# Binder substitutions at the Gp157 interface

Target, Gp157: MNVKCIRFLSAENIVADLVEETDDYITIRDAIVAMPIEDGSKVGFAPFAPLQDPNESELTIPKSMVMYITKVAPNLEEQYNSMFQRIVAPNKKIIV

Starting minibinder: GIRGFKVKETPDGFPVPVFIFDEGGSSDITVEEVERMLRELREAYRRTPNKSSTLRKLFESAERQLEERLRELLEQ

Modelled complex:
């Protein structure tokens, strides 16, 4: 995964897996809106595209909509990974 | 880890879950609060009209984290 913090011109702060970037667009996966809760002591997450087709997880965004793409804070990246990281299948440990 | 959960509506009336996380170290959450959050989470999941892949992962992760929190609290 290539987790980035992305801010759109519409002012959303997005955390997403950056799957592809071209001159004209980016493709992101599992995009969530990150918002500060209270005085920033907590972070709220909500899906960026809650009405997206159930079989889709990617979004293609024109770069003209993107203010910046940057590294995500390490503790936020850890939280993101805990939600979206592919689970290693422990039952493959049949040898146990 | 997960500290809270609430449902807000879009302008079009669709429920959208907001999953609240903190840095950890928040220790005053009760068994009753965790159980309430689990009930609310499961009901929100059932009522959500369109569950994108991303949304399903968020719900599943929140449930997993709340269940782990509950187990920890019951073990004291």
């Amino acid at each position: 995964m290539n987790v980035k913090c992305i801010r759109f011109l519409s002012a959303e702060n997005i955390v997403a897996d950056l799957v592809e970037e071209t001159d004209d667009y980016i493709t992101i996966r599992d995009a969530i809106v990150a918002m500060p809760i209270e005085d920033g002591s907590k972070v709220g997450f909500a899906p960026f595209a809650p009405l997206q087709d159930p079989n889709e997880s990617e979004l293609t965004i024109p770069k003209s909509m993107v203010m910046y793409i940057t590294k995500v804070a390490p503790n936020l990246e850890e939280q993101y990974n805990s939600m979206f990281q592919r689970i290693v299948a422990p039952n493959k440990k049949i040898i146990v | 880890g997960i500290r809270g959960f609430k449902v807000k509506e879009t302008p079009d009336g669709f429920p959208v879950p907001v999953f609240i996380f903190d840095e950890g170290g928040s220790s005053d959450i009760t068994v009753e609060e965790v159980e309430r959050m689990l009930r609310e989470l499961r009901e929100a999941y059932r009522r959500t009209p369109n569950k994108s892949s991303t949304l399903r992962k968020l719900f599943e992760s929140a449930e997993r984290q709340l269940e782990e929190r509950l187990r920890e609290l019951l073990e004291q």

All structures and outcomes described here were computed with a structural model and have not been verified by measurement.

## The paired strand and neighboring loops

The first design carried the binder substitutions F19M, F21L, N50D and K57R, and was a poorer predicted binder than the starting baseline. It could not be placed reliably on the target, leaving its contacts unknown. In the baseline, binder F19 and F21 formed backbone hydrogen bonds with target F45 and V43, respectively, pairing the binder's second strand with a target strand.

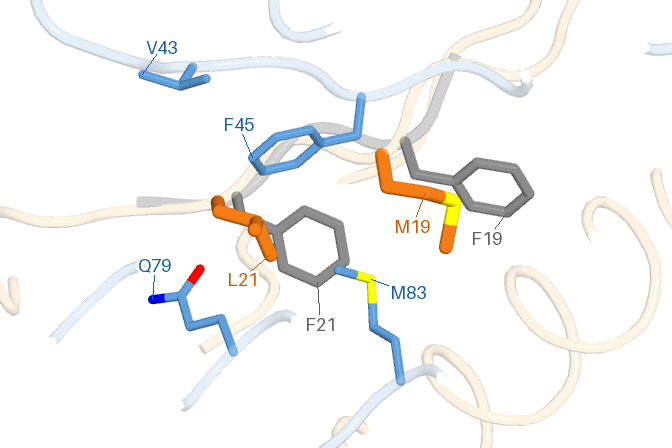
Binder F21L and F19M near target V43, F45, Q79 and M83, with old side chains gray, new ones orange and target residues blue. Here and below, any dashes link polar atoms that lie close in one sampled model; only those that persist from model to model count as bonds in the text.

Combining F19M, F21I, N50K and S52E also lowered predicted affinity. Binder F21 had rested against target F45, Q79 and M83, and binder N50 and S52 against target L51 and Q52. With no dependable pose, no single substitution could be blamed.

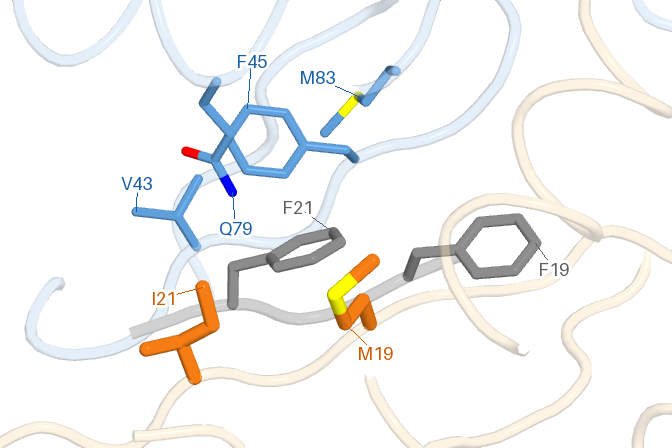
Binder F21I and F19M near target V43, F45, Q79 and M83.

E23L alone was predicted to improve binding and entered the baseline. The glutamate had made no lasting target contact, whereas the leucine lay against target V43 and formed a backbone hydrogen bond with target S41. A nonpolar side chain here probably covered the valine and helped extend the strand pairing.

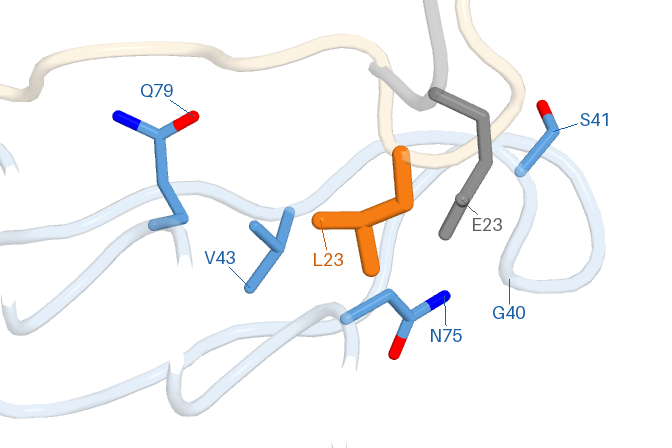
Binder E23L with target S41, V43, N75 and Q79.

With F14M, F19M, K57E and F59K, predicted affinity fell sharply. No reliable complex emerged, but K57E put a negative charge where binder K57 had formed a salt bridge with target D30. Repulsion may therefore have contributed.

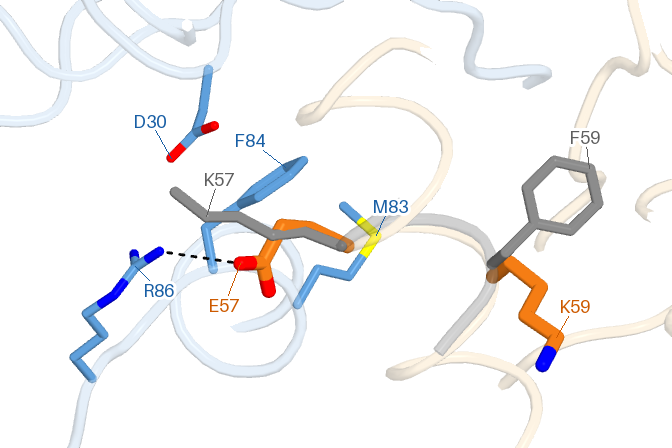
Binder K57E and F59K near target D30, M83, F84 and R86.

The design bearing F21M, L23D, L55S and K57E was a far poorer predicted binder. Its placement was uncertain. Besides repeating the charge reversal, it put polar groups in place of binder leucines that had covered target V43 and P47.

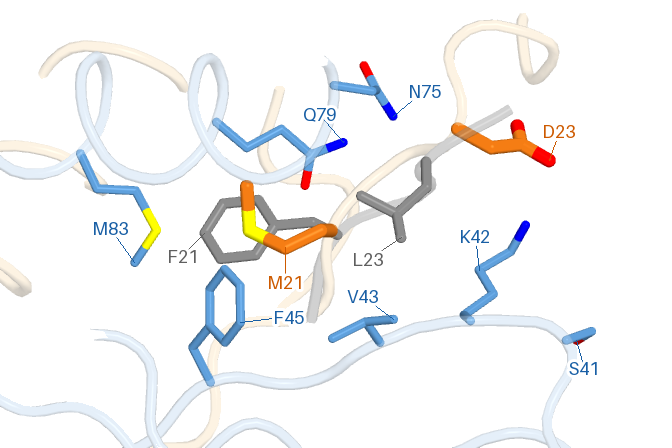
Binder F21M and L23D near target S41, V43, F45 and M83.

## The hydrophobic center and its rim

Together, F19I, Y45D, L58F and E63T left predicted affinity about the same and were not kept. Binder I19 preserved the backbone bond to target F45 and reached target M83. On the binder's second helix, F58 gained target F45 and A46 but gave up target I32 and F84, possibly an even trade. Binder positions 45 and 63 made no persistent target contact.

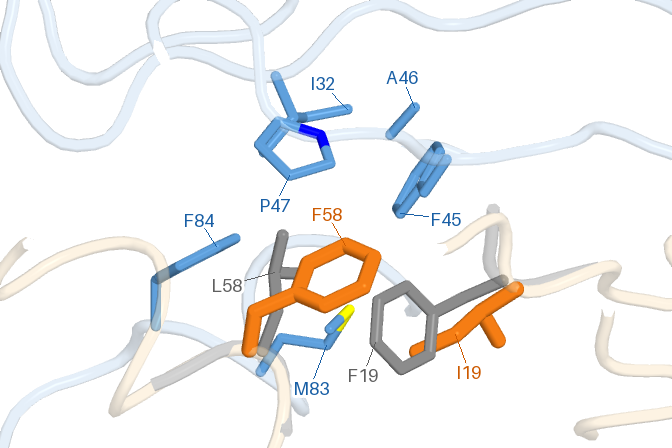
Binder L58F and F19I with target I32, F45, A46, P47, M83 and F84.

The pair V16I and L58M outperformed the baseline in silico and was carried forward. Binder M58 kept the leucine's contacts with target I32, P47, M83 and F84 while adding target F45 and A46, suggesting that flexible methionine fitted this nonpolar patch more fully. Binder I16 touched target P47 as well as P50, so either substitution could have been responsible.

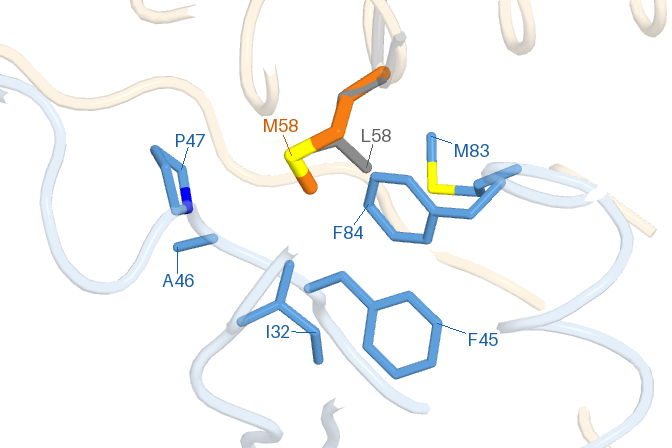
Binder L58M among target I32, F45, A46, P47, M83 and F84.

V18I, S53P and Q65M made little difference to predicted binding, and the baseline stood. Binder P53 settled against target N55, E56 and S57, in a loop the serine had only grazed. However, binder I18 lost contact with target G44, and binder M65 replaced the glutamine's hydrogen bonds to target S82 with packing against target S82 and M83.

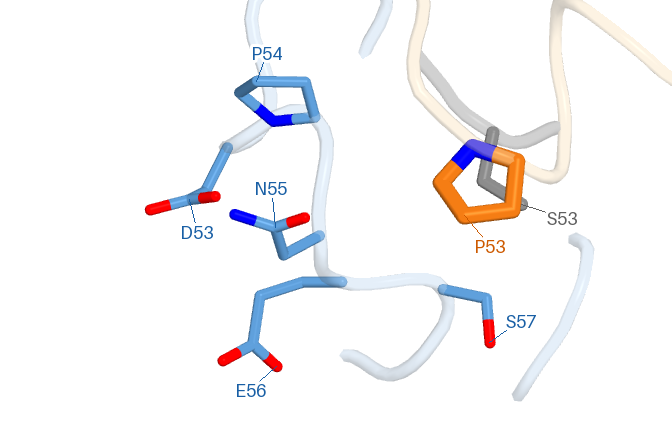
Binder S53P beside the target loop from D53 to S57.

N50L, L55I, K57R and M58Q were expected to hurt binding substantially. Binder Q58 retained target M83 and F84 but lost target I32, F45, A46 and P47, so a polar amide in this hydrophobic patch was a plausible cause. Binder R57 kept the salt bridge to target D30, although it approached the like charge of target R86. New contacts from binder L50 and I55 to target L51 and P50, respectively, evidently did not compensate.

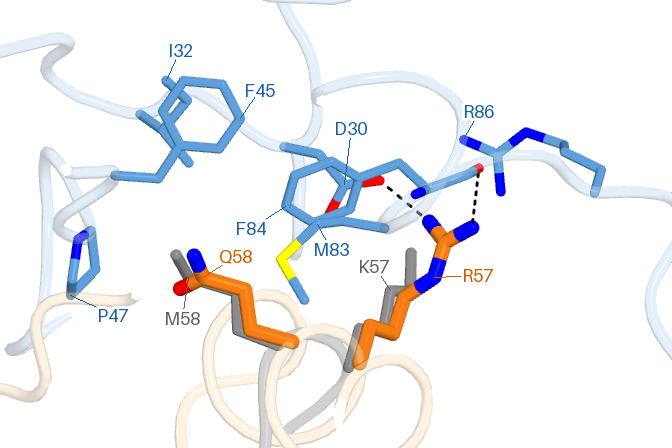
Binder M58Q and K57R with target D30, I32, F45, P47, F84 and R86.

Predicted affinity fell with F19M and R56N. Binder M19 kept its backbone bond to target F45 but lost the phenylalanine's contact with target M83, and binder L23 lost its bond to target S41. Binder R56 had only brushed target P54, making the strand the likelier source of the decline.

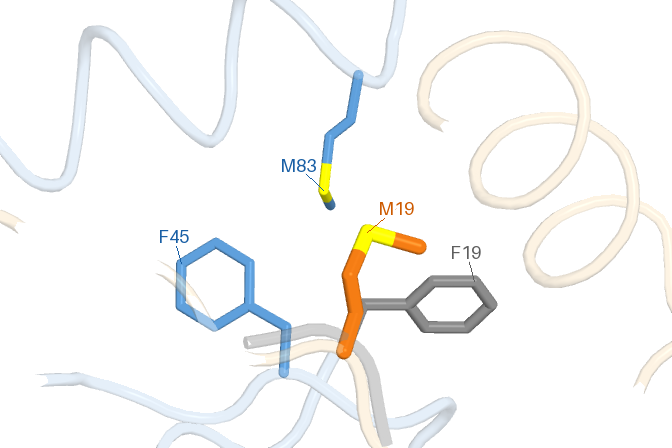
Binder F19M with target F45 and M83.

V18I, G24D, S53P and R69L gave a better predicted binder, which became the baseline. Binder P53 lay along target P54 through S57, binder I18 retained target M35, binder D24 skimmed target S41, and binder L69 made no stable contact. Because V18I and S53P had been neutral alongside Q65M, either Q65M had masked their benefit or G24D or R69L contributed. The contacts did not settle which.

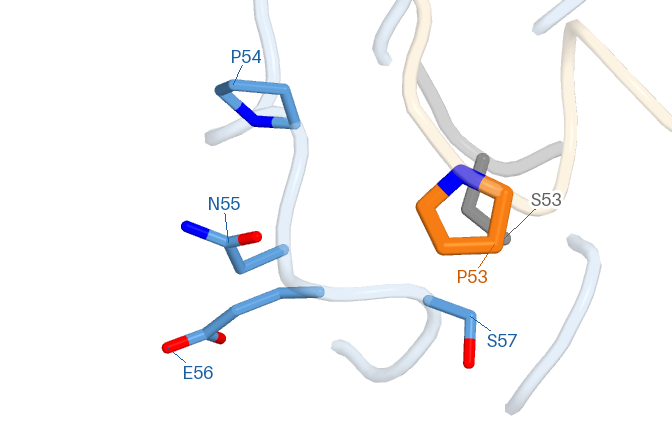
Binder S53P with target P54, N55, E56 and S57.

## The strand face and adjoining helix

Introducing F19D, L23I and K57Q was predicted to impair binding severely. The model found no convincing arrangement for the complex. Likely costs included a charge where binder F19 had met nonpolar target M83, and removal of the positive partner of target D30.

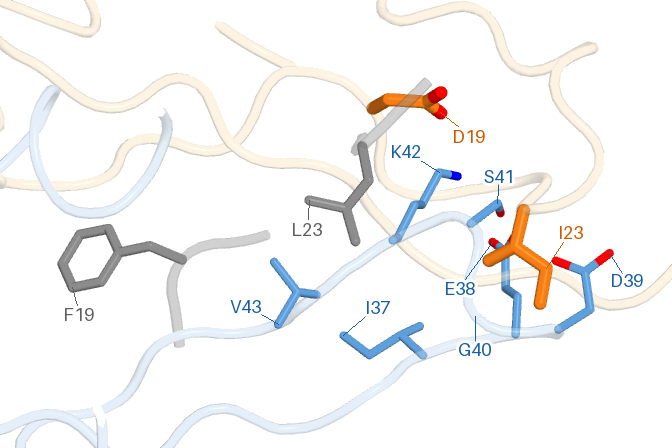
Binder L23I and F19D, laid onto the baseline's pose, beside target I37 through V43.

A design with G1D, F19L, K51M and S61Y underperformed in silico. Binder L19, like methionine before it, held the backbone bond but missed target M83, which binder F21 also lost. Binder Y61 touched target S82 and M83 without the serine's hydrogen bond. Either change could have mattered, whereas binder positions 1 and 51 made marginal contact at most.

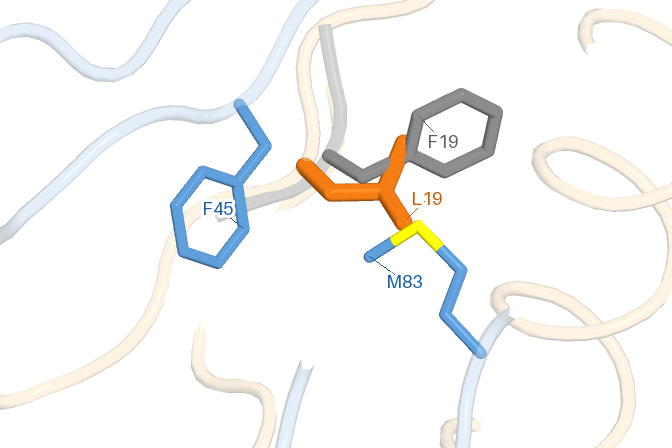
Binder F19L with target F45 and M83.

I20V, F21D, D22S and K57M brought a large drop in predicted affinity. Binder D21 stayed paired with target V43 and hydrogen-bonded to target Q79, but lost target M83. Binder M57 still met target F84 but could not form the salt bridge, while contacts at binder positions 20 and 22 changed little. Preserved backbone pairing was apparently not enough.

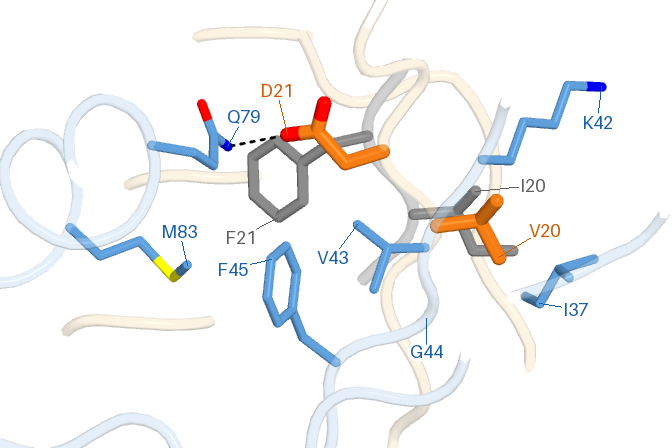
Binder F21D and I20V with target I37, K42, V43, F45, Q79 and M83.

## The target loop from P50 to S57 and its surroundings

On its own, L55I left predicted binding essentially unchanged and was not adopted. Both side chains rested on target P47, suggesting tolerance for either branching pattern.

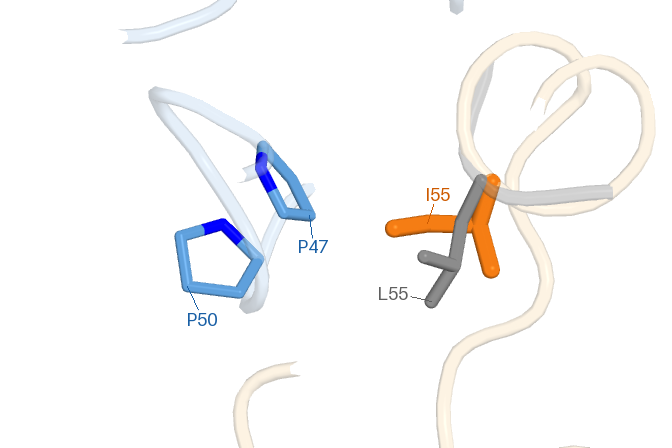
Binder L55I with target P47 and P50.

With F14Y, N50I and S52T, predicted affinity rose, and all were retained. Binder N50 and S52 had made only glancing contacts in the baseline. Now binder I50 sat against target L51 and P54, and binder T52 against target Q52 and P54, their added nonpolar surface plausibly filling space along the loop. Binder Y14 kept the existing contact with target L51, and its share could not be separated.

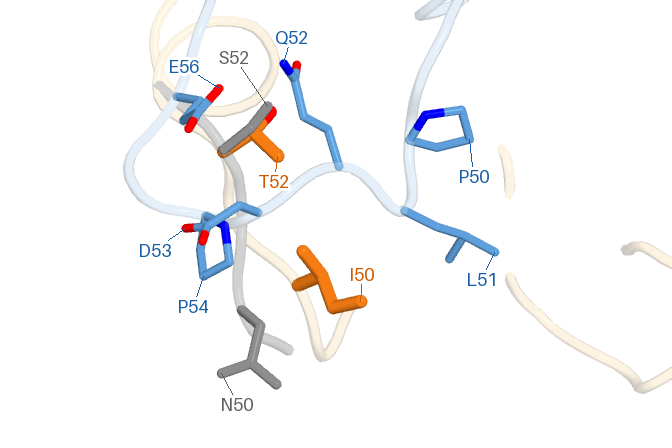
Binder S52T and N50I with target P50, L51, Q52 and P54.

K51M, T52S and K57Y produced a much poorer predicted binder. Binder Y57 touched target M83, F84 and R86 and hydrogen-bonded to target Q85, but forfeited the salt bridge to target D30. Binder S52 met the loop only loosely, and binder I50 lost target L51, while binder position 51 stayed peripheral. The lost charge pair and looser loop packing may both have contributed.

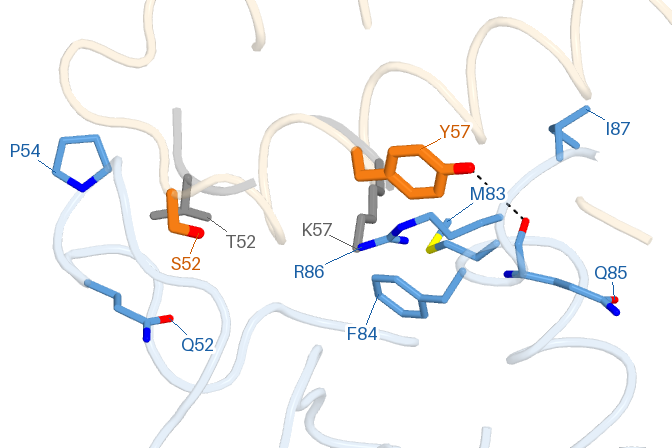
Binder K57Y and T52S with target Q52, P54, M83, F84, Q85 and R86.

## The whole interface

The best design carried F14Y, V16I, V18I, E23L, G24D, N50I, S52T, S53P, L58M and R69L. It was a far better predicted binder than the start, with a confidently modelled interface.

Final sequence: GIRGFKVKETPDGYPIPIFIFDLDGSSDITVEEVERMLRELREAYRRTPIKTPTLRKMFESAERQLEELLRELLEQ

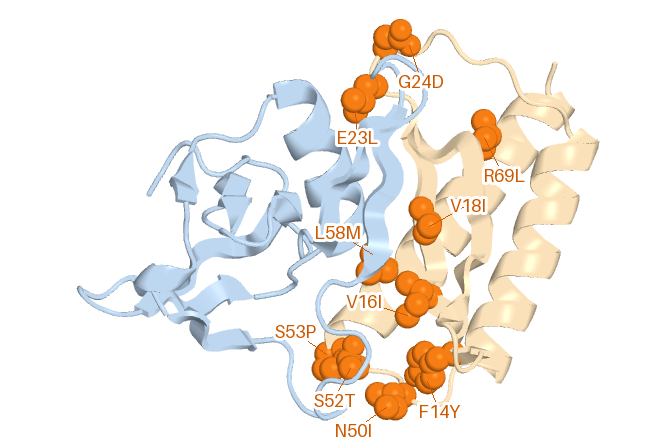
The final complex, with the target pale blue, the binder pale orange and side chains that differ from the start as orange spheres.

The predictions favored a binder strand and adjoining loop whose positions 19, 21 and 23 paired with the backbone of target F45, V43 and S41 and carried hydrophobic side chains. Leucine at binder 23 was the only gain isolated by a single substitution. Phenylalanine was favored at binder 19 and 21, both reaching target M83, although isoleucine at 19 appeared tolerable.

On the binder helix, the predictions favored methionine at 58 for the target's hydrophobic center, leucine or isoleucine at 55, and lysine at 57 opposite target D30. Along the target loop, they favored binder I50, T52 and P53, though these preferences were inferred from combined substitutions.

The designs predicted to bind less well suggested avoiding acidic residues at binder 19, 21 and 23, methionine or leucine at 19, a polar side chain at 58, and replacement of binder K57.